Q: Two sequences open this discussion. The first is the target, a DUF6471 domain-containing protein from Alphaproteobacteria, possibly one domain of it: MPERTDWEEKAKGILRSEMARHSVTYAQLVEKLAKKGIEDNERNLRNKVSRGKFTAGFLLQCLSALGCTSLQLE
The second is the starting binder, a nanobody of 123 residues, numbered straight along the chain rather than by an antibody scheme: QVQLQESGGGLVQAGGSLRLSCAASERLSRILLMGWFRQAPGREREFLAQIFLSVNRTYYAESVKDRTTISRDNAKNTVYLEMNNLNADDTGIYFCAADDLDSDGDFGDFDYWGQGTQVTVSS

Predicted complex (target, then binder):
């Protein structure tokens, strides 16, 4: 439980930090994902990000849509 | 709920430096970002610096970036603001602010604020 929680917090923090860095709201991220052929809606996207239990594939889709080219984990 | 407590304010000589501390009631790993603001009497609150704690990235207001550093100490759950070459225009109340990971707001919305610490720059 603690190990899963810490990593989920990290994953959520990475995604939210990149959204904030690029000044991208959840509504705008939905639009960016749609341009890449990935359908979602603001409510579902917000819920997935909030829970931090999204897949690695989903994380990569979002980071790619935001223009993120590198991650620093420490 | 994140509680924030600033310290390190007071009277500083012009040309001097300040180092403010902001202690958080939560581990920094549970906080999305922390920032520093200041407010002079009769003026609007001014952004100074922020740090995204999950990715350790910092951002500074253009007006102060050449003399300002934001940093962190995870063991103490504390974020610091250092500012050099102080002048009278730096006088004001300095606030620490935070947005935790569970916030529902859009980016840059600081939901938690400290009470502020007074910094007064004298000649």
């Amino acid at each position: 439980m603690p190990e899963r929680t810490d990593w989920e917090e990290k994953a959520k923090g990475i995604l939210r930090s990149e959204m904030a860095r690029h000044s991208v709201t959840y509504a705008q991220l939905v639009e960016k994902l749609a341009k890449k052929g990935i359908e979602d809606n603001e409510r579902n996207l917000r819920n997935k990000v909030s829970r931090g239990k999204f897949t690695a594939g989903f994380l990569l889709q979002c980071l790619s849509a935001l223009g993120c080219t590198s991650l620093q984990l420490e | 709920q994140v509680q924030l407590q600033e310290s390190g304010g007071g009277l500083v000589q012009a040309g001097g430096s300040l180092r403010l501390s902001c202690a958080a009631s939560e581990r920094l790993s549970r906080i999305l970002l922390m920032g520093w603001f200041r407010q002079a009497p009769g003026r609007e609150r001014e952004f100074l610096a922020q740090i995204f704690l999950s990715v350790n990235r910092t951002y500074y207001a253009e007006s102060v970036k050449d003399r300002t550093t934001i940093s962190r100490d995870n063991a103490k759950n504390t974020v610091y603001l250092e500012m050099n070459n102080l002048n009278a225009d730096d006088t004001g109340i300095y606030f620490c602010a935070a947005d935790d990971l569970d916030s529902d707001g859009d980016f840059g919305d600081f939901d938690y604020w400290g009470q502020g610490t007074q910094v007064t720059v004298s000649s």
Which part of the target is in play?

A: A mostly helical face. Its helices supply E9, K10, K12, G13, I14, R16, S17, E18, A20, R21, Y26, E42 and R46, while loops add E3, R4, S23, V24, T25, L71 and Q72. Lysines and arginines are plentiful, with acidic and small residues among them. Everything below, structures and outcomes alike, is computed; no assay stands behind it, and whether any of these designs really binds is unknown.

Q: The first step is L33->N, in CDR1 of the binder. What does L33 touch beforehand?

A: That can't be said, because the starting design has no pose the model trusts. The mutation is predicted to bind much better, so N33 enters the parent. Yet N33 itself makes no lasting contact with the target. The contacts therefore don't explain the gain; an indirect effect on the binder's own loops is possible, but unproven.

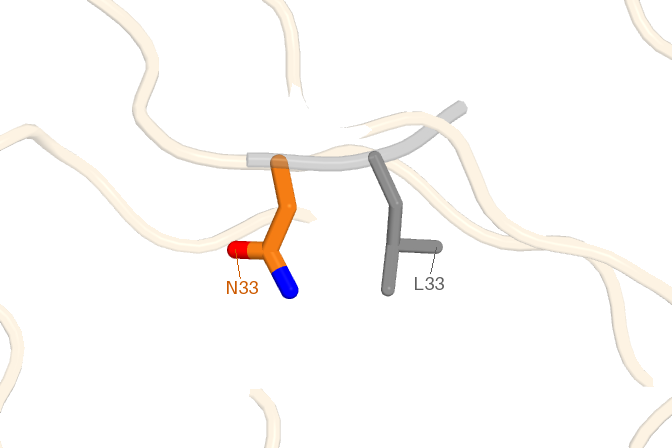
Close-up of L33->N in the binder, old side chain gray and new one orange; no target residue is near enough to be drawn. Only one of the repeated predictions is pictured each time, with dashes for its possible hydrogen bonds; the text goes by what most predictions agree on, which may be fewer bonds.

Q: Next, Q50->R in CDR2. Q50 only grazes the target's A20. Does a longer, positively charged side chain help there?

A: It is predicted to be strongly deleterious, and the parent keeps Q50. R50 still only grazes A20, while elsewhere the binder's L32 gains packing on K12 and F107 gains packing on S23 and V24. Those additions make the result harder to explain, not easier. One possible factor is the extra positive charge facing a site already rich in lysine and arginine.

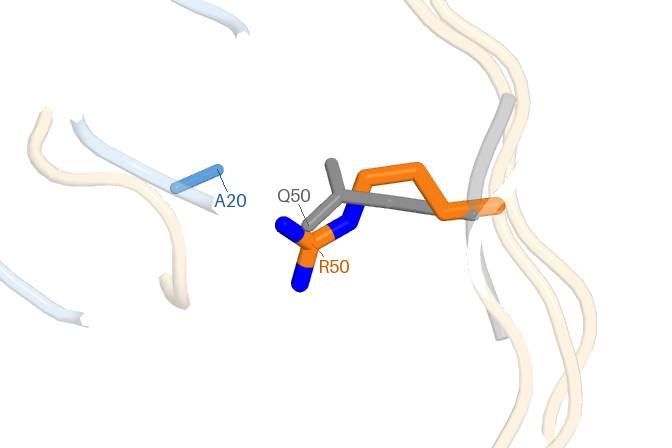
Close-up of Q50->R in the binder, with A20 of the target.

Q: Now CDR3, with D102->H. D102 forms a salt bridge with the target's R4. What happens when histidine replaces it?

A: The variant is predicted to bind worse, so D102 stays. H102 loses the salt bridge and makes only slight contact with K12; the binder's D106 also stops packing on Y26. The likely reason is charge: aspartate is negative and suits R4, whereas histidine cannot offer that.

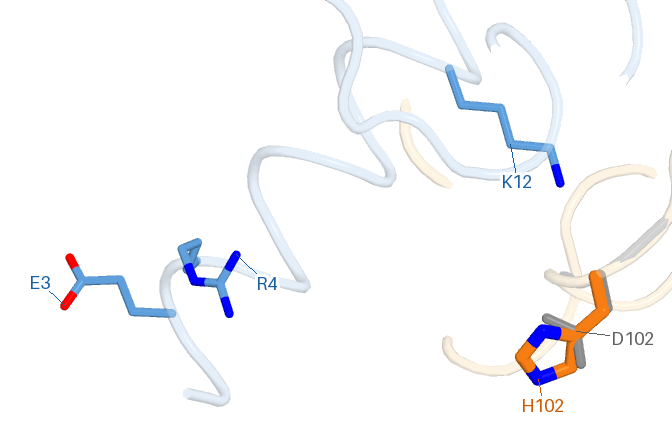
Close-up of D102->H in the binder, with E3, R4 and K12 of the target.

Q: F52->H returns to CDR2. F52 packs on R16, S17 and A20 of the target. Can another aromatic ring, a more polar one, take over?

A: Apparently not: this mutation is predicted to bind much worse. H52 just brushes S17 and A20, and the whole pose moves. R27 and R30 of the binder pick up salt bridges with D6 and E9, but V55 no longer packs on K10 and G13, and R57 loses its hydrogen bond to S17. Histidine is smaller and more polar than phenylalanine, which probably makes it a poorer packing residue here. F52 remains in the parent.

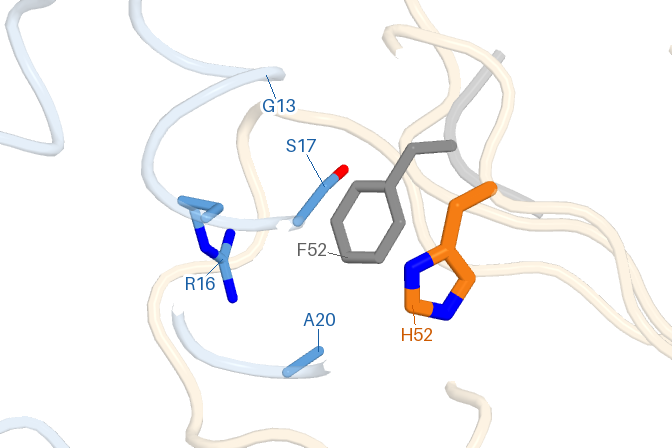
Close-up of F52->H in the binder, with G13, R16, S17 and A20 of the target.

Q: S103->E is in CDR3, where the backbone of S103 hydrogen-bonds to the target's K12 and R16. A negative side chain beside two positive residues sounds attractive. Is it?

A: The prediction says otherwise: strongly deleterious, with S103 retained. The backbone of E103 keeps its bond to K12 but loses the one to R16, and D106 again stops packing on Y26. No new salt bridge appears. Perhaps the larger side chain disturbs a spot where the backbone does the work.

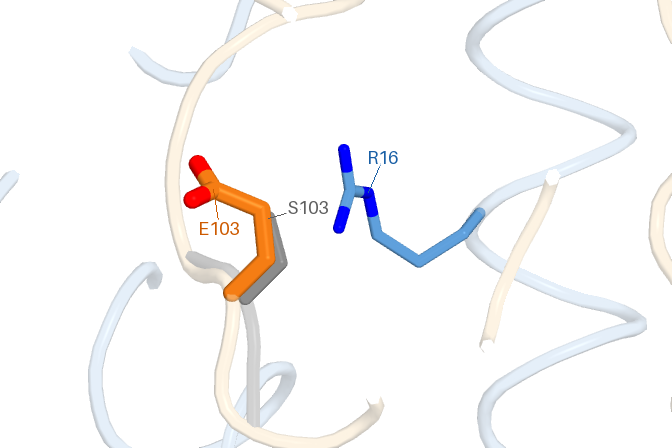
Close-up of S103->E in the binder, with R16 of the target.

Q: Two positions along, G105->S adds a small hydroxyl-bearing side chain. G105 also reaches R16 through its backbone. Is that contact preserved?

A: It is, and the mutation is predicted to be beneficial, so S105 joins N33 in the parent. Around it, the binder's D99 gains a salt bridge with R16, and F107 now packs on S23 and V24. Serine usually leaves a backbone less flexible than glycine does, which may help the loop hold these contacts.

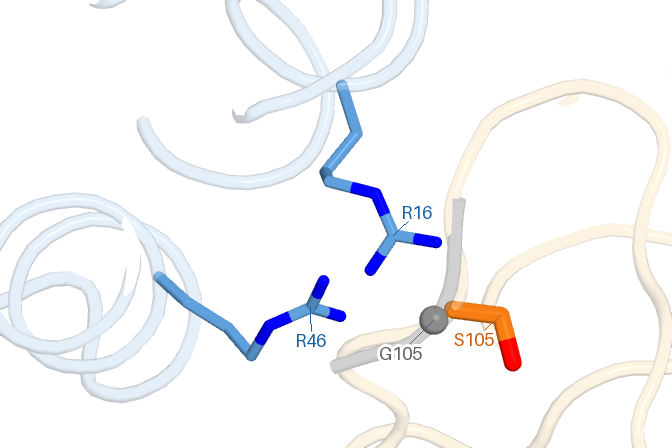
Close-up of G105->S in the binder, with R16 and R46 of the target.

Q: On to L32->Y in CDR1. L32 packs on the target's R16. Would a larger aromatic side chain with a hydroxyl do more?

A: It does more on paper, packing on R16 and hydrogen-bonding to it as well. Even so, it is predicted to bind much worse, and L32 stays. The salt bridge between the binder's D99 and R16 disappears. Tyrosine is bulkier than leucine, so crowding around R16 is a plausible cause.

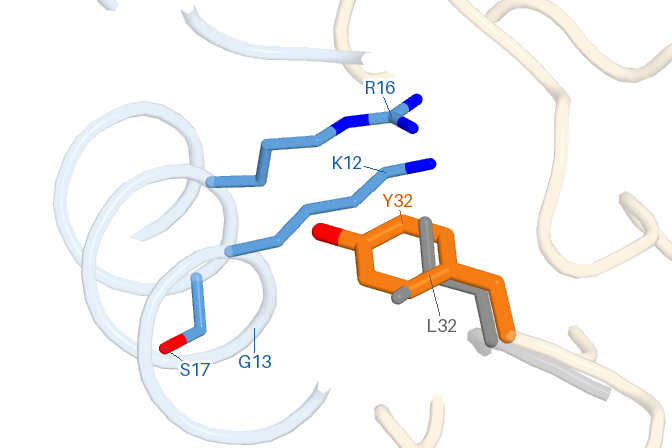
Close-up of L32->Y in the binder, with K12, G13, R16 and S17 of the target.

Q: The following step pairs two CDR3 mutations, D99->N/D109->E. D99 holds the salt bridge with R16, while D109 has no steady contact. What does the pair do?

A: Together they are predicted to bind better, and both enter the parent. Neither N99 nor E109 has a steady contact with the target. The R16 salt bridge is gone, as is the backbone bond from S103 to K12, while S54 gains a hydrogen bond to the backbone of E9. The net effect suggests that D99's salt bridge is dispensable, but the step can't show which mutation helps.

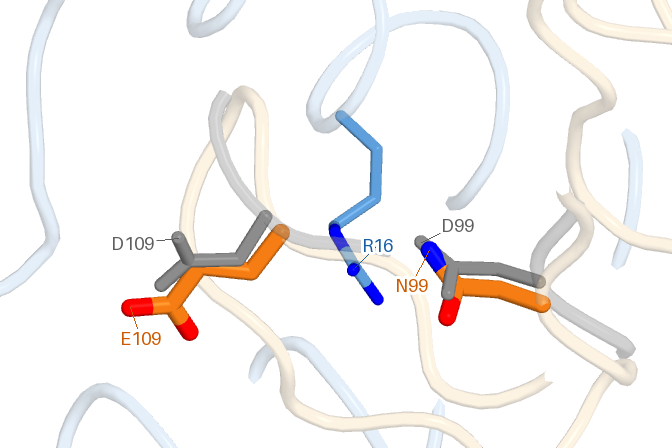
Close-up of D99->N/D109->E in the binder, with R16 of the target.

Q: L32 comes up again, this time as L32->V. It still packs on R16. Is a slightly shorter greasy side chain tolerated?

A: No, it is predicted to be strongly deleterious, and L32 is kept. V32 still packs on R16, though the binder's R57 no longer packs on I14. Both the larger tyrosine and the smaller valine fail, so the size and shape of leucine may matter more than simply touching R16.

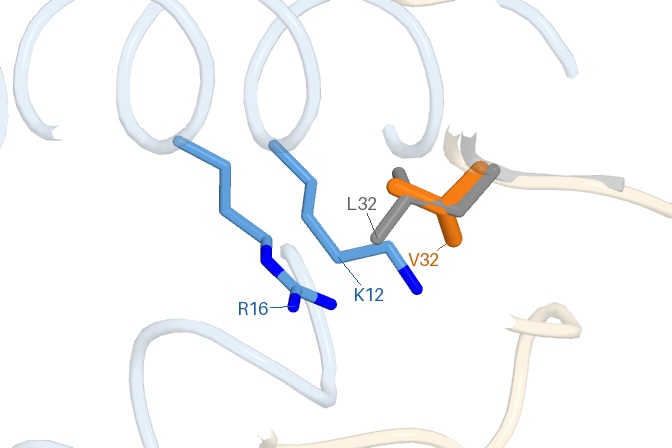
Close-up of L32->V in the binder, with K12 and R16 of the target.

Q: L101->R/S105->G combines a new charge with a return to glycine. L101 bonds to R4 and K12 through its backbone and packs on E9; S105 bonds to R16 through its backbone. What is the balance?

A: Predicted to be neutral, so the parent is unchanged. R101 gains salt bridges with E3 and E9 and packs on both, but also brings its positive charge close to R4. G105 keeps the bond to R16. Packing by R57 on I14 and by D106 on Y26 is lost. Favorable and unfavorable charge pairings may offset each other at R101, though the share due to G105 can't be separated.

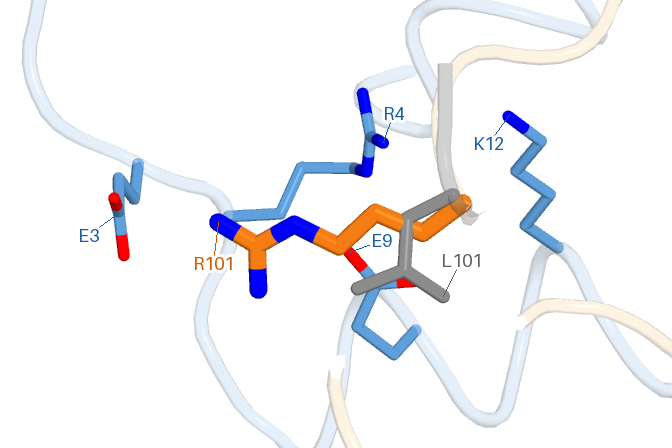
Close-up of L101->R in the binder, with E3, R4, E9 and K12 of the target.

Q: Another pair: V55->I/N99->E. In CDR2, V55 packs on K10, G13 and I14, while N99 touches nothing steadily. Does restoring a negative charge at 99 pay off?

A: The pair is predicted to bind much worse, and neither mutation is kept. E99 does form a salt bridge with R16, and I55 packs on the same three residues as V55. However, S54 loses its hydrogen bond to the backbone of E9, and R57 its packing on I14. The regained salt bridge evidently doesn't rescue the design; which mutation does the harm is open at this point.

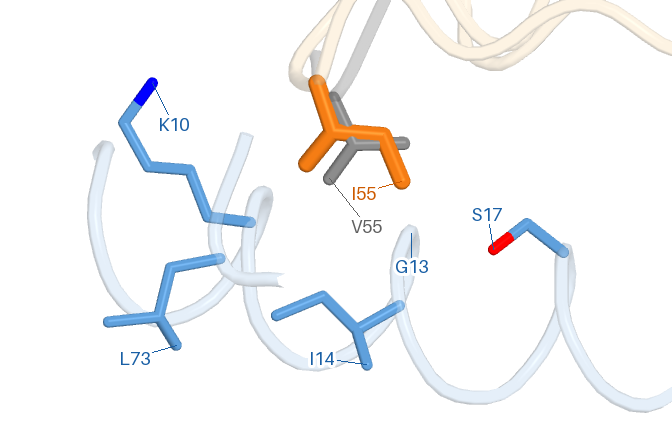
Close-up of V55->I in the binder, with K10, G13, I14, S17 and L73 of the target.

Q: F52->M/D104->Y changes two contact residues at once. F52 packs on R16, S17 and A20; D104 packs on R46 and bonds to it through its backbone. Do they survive replacement?

A: This step is predicted to be strongly deleterious, and the model no longer settles on a trustworthy pose, so no new contacts can be read. Methionine gives up the aromatic ring and tyrosine gives up the negative charge near R46. Either loss could contribute, and nothing here separates them. The parent keeps F52 and D104.

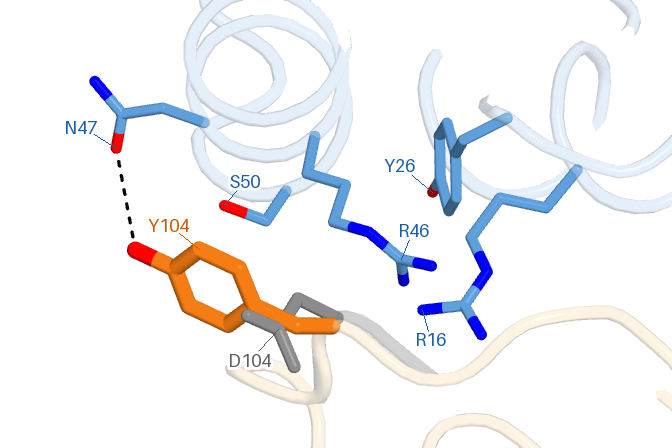
Close-up of D104->Y in the binder, with R16, Y26, R46, N47 and S50 of the target.

Q: What about Y59->R? Y59, in CDR2, packs on S17 and R21, and its side chain hydrogen-bonds to the backbone of S17.

A: Much worse binding is predicted, and Y59 stays. R59 bonds to the backbone of R21 instead, and the pose shifts: F52 moves off R16 and S17 onto R21, S54 loses its bond to E9, and R30 gains a salt bridge with E9. Placing a positive side chain beside R21 in place of an aromatic one is a likely source of trouble.

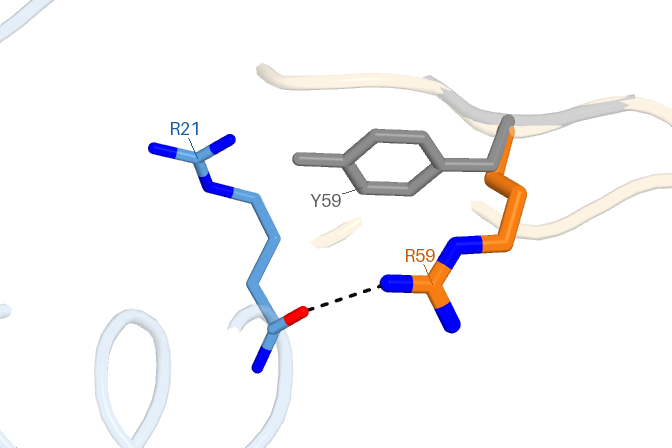
Close-up of Y59->R in the binder, the old binder laid onto the new pose, with R21 of the target.

Q: V55->I is now tried alone. V55 still packs on K10, G13 and I14. Does the extra carbon matter by itself?

A: It is predicted to be strongly deleterious even by itself, so V55 remains. That is enough to account for the earlier pair's failure, though the effect of N99->E stays unknown. I55 packs on the same residues, and only R57's packing on I14 is lost. A snug fit with little room for a larger side chain would be consistent with this.

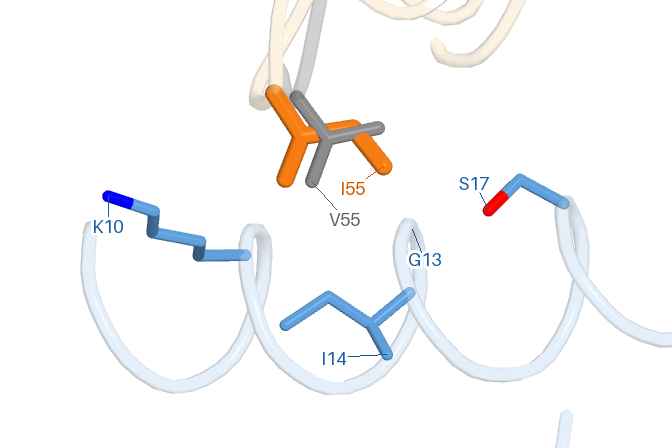
Close-up of V55->I in the binder, with K10, G13, I14 and S17 of the target.

Q: The same position then takes a long, charged side chain, V55->R. Could it reach past K10, G13 and I14?

A: The model gives no reliable pose to show where it goes, and binding is predicted to be much worse. V55 is retained. Arginine is far larger than valine and carries a positive charge into a spot next to K10, so size and charge both argue against it.

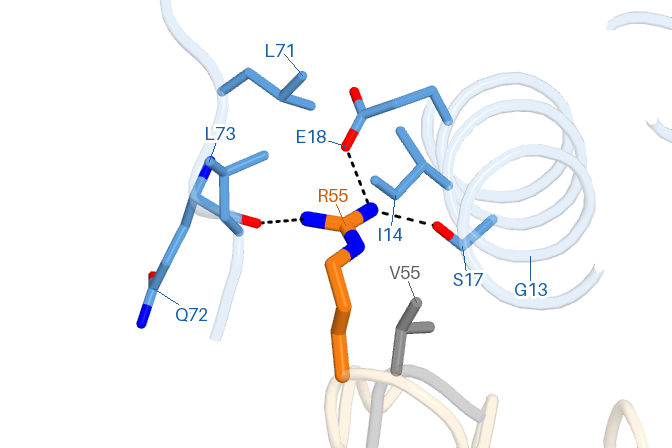
Close-up of V55->R in the binder, with G13, I14, S17, E18, L71, Q72 and L73 of the target.

Q: R57->L/F107->N swaps character at both sites. R57 packs on I14, hydrogen-bonds to S17 and to the backbone of Q72, and forms a salt bridge with E18. F107 packs on A20, S23, V24 and T25. What is left afterwards?

A: Little of either. The pair is predicted to be strongly deleterious, and the parent keeps both residues. L57 packs on R21 instead, N107 merely skims A20 and S23, and the pose shifts. Leucine cannot replace arginine's charge, nor asparagine the greasy ring of phenylalanine. Both losses probably hurt, but their shares are unknown.

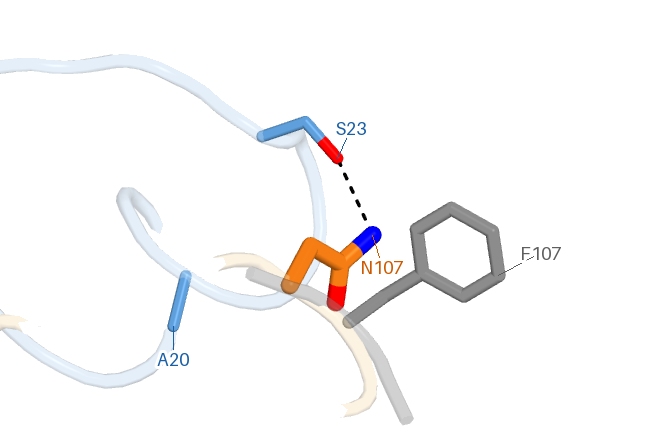
Close-up of F107->N in the binder, the old binder laid onto the new pose, with A20 and S23 of the target.

Q: Back at CDR3, L101->V trims a greasy side chain. L101 packs on E9, and its backbone bonds to R4 and K12. Is anything lost?

A: Not at that position: V101 keeps every one of those contacts. The mutation is predicted to be beneficial and enters the parent. R57 stops packing on I14, and D102 now sits close to the like-charged E3, so the listed contacts don't explain the gain. A better fit of the smaller side chain is only a guess.

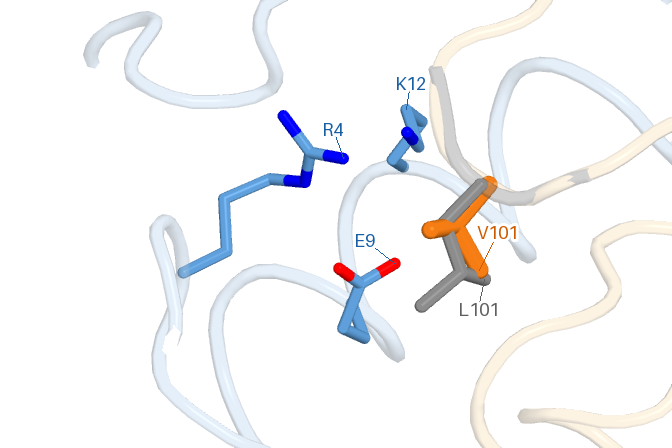
Close-up of L101->V in the binder, with R4, E9 and K12 of the target.

Q: L32->G strips position 32 of its side chain altogether. Can the packing on R16 be spared?

A: Evidently not, since much worse binding is predicted and L32 stays. G32 has no steady contact, and S103 loses its backbone bond to R16. Glycine offers no side chain to pack and also tends to loosen a loop. Tyrosine, valine and glycine have now all failed where leucine works.

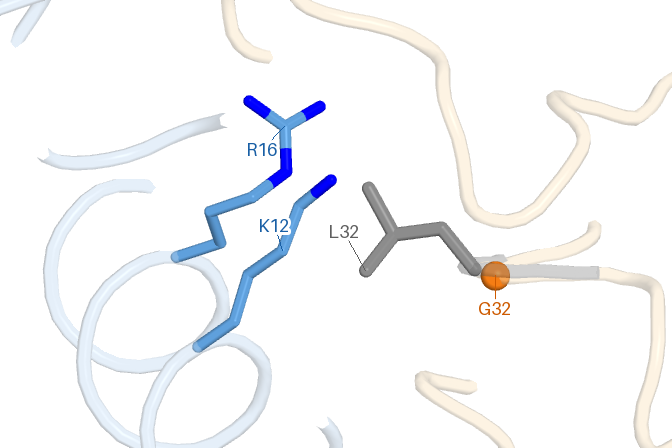
Close-up of L32->G in the binder, with K12 and R16 of the target.

Q: Then V55->A/V101->L, which shrinks one valine and reverses the change at 101. V55 packs on K10, G13 and I14; V101 packs on E9 and bonds through its backbone to R4 and K12. How does that fare?

A: It is predicted to bind much worse, and neither mutation is kept. A55 makes only weak contact with I14, S17, E18 and Q72. L101 packs on E9 and K12, but its backbone now bonds to R16. The pose shifts, with F52 leaving R16 and S54 leaving E9. Alanine's smaller surface may leave the V55 site underfilled, although the joint change prevents a firm assignment.

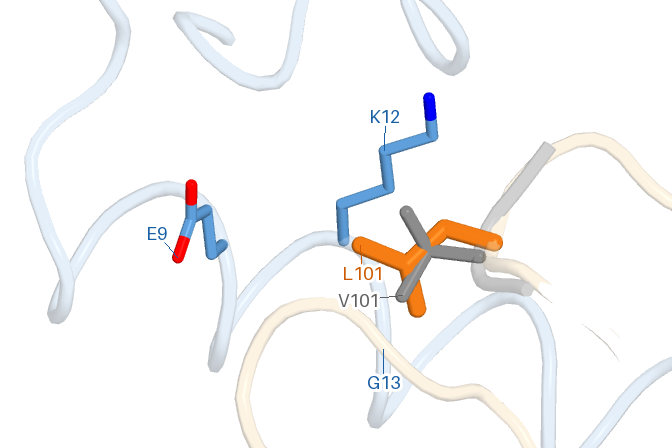
Close-up of V101->L in the binder, the old binder laid onto the new pose, with E9, K12 and G13 of the target.

Q: Which design stands as the overall best?

A: The parent carrying L33->N, D99->N, L101->V, G105->S and D109->E. It is predicted to bind much better than the start, and its modelled interface is a confident one. Its sequence: QVQLQESGGGLVQAGGSLRLSCAASERLSRILNMGWFRQAPGREREFLAQIFLSVNRTYYAESVKDRTTISRDNAKNTVYLEMNNLNADDTGIYFCAANDVDSDSDFGEFDYWGQGTQVTVSS

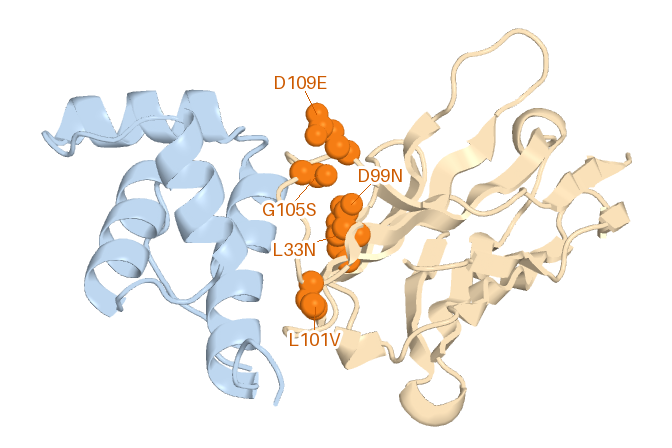
The whole final complex, target pale blue and binder pale orange, with side chains that differ from the start shown as orange spheres.

Q: What, then, does this target want from a binder?

A: The predictions favor a greasy core with well-placed charges around it. Position 32 wants leucine against R16: tyrosine, valine and glycine each fail alone. Position 55 wants valine against K10, G13 and I14; isoleucine and arginine fail alone, while alanine fails only in a pair. F52 should stay aromatic and greasy, as histidine fails alone and methionine fails in company. Y59 serves S17 and R21 better than arginine does.

Q: And the charged and polar positions?

A: D102 suits R4 better than histidine does. R57, facing S17, E18 and Q72, and F107, packing around A20 to T25, look worth keeping, but they are tested only together. D104 and D106 both meet R46, though D104 is changed only alongside F52 and D106 never. S103 works through its backbone and is best left small. Serine at 105 helps when tested alone, yet a pair that removes it comes out neutral, so that preference is modest. Valine is favored over leucine at 101.

Q: What should be avoided?

A: Mainly extra positive charge near the target's lysines and arginines: arginine fails at 50, 55 and 59, and at 101 it brings no net gain. Negative charge isn't a cure-all either, since glutamate fails at 103 and the D99 salt bridge proves expendable. Nor does counting contacts suffice: Y32 gains a hydrogen bond and still loses, while N33 helps without touching the target. In these predictions, fit and a stable pose matter more than any single added contact.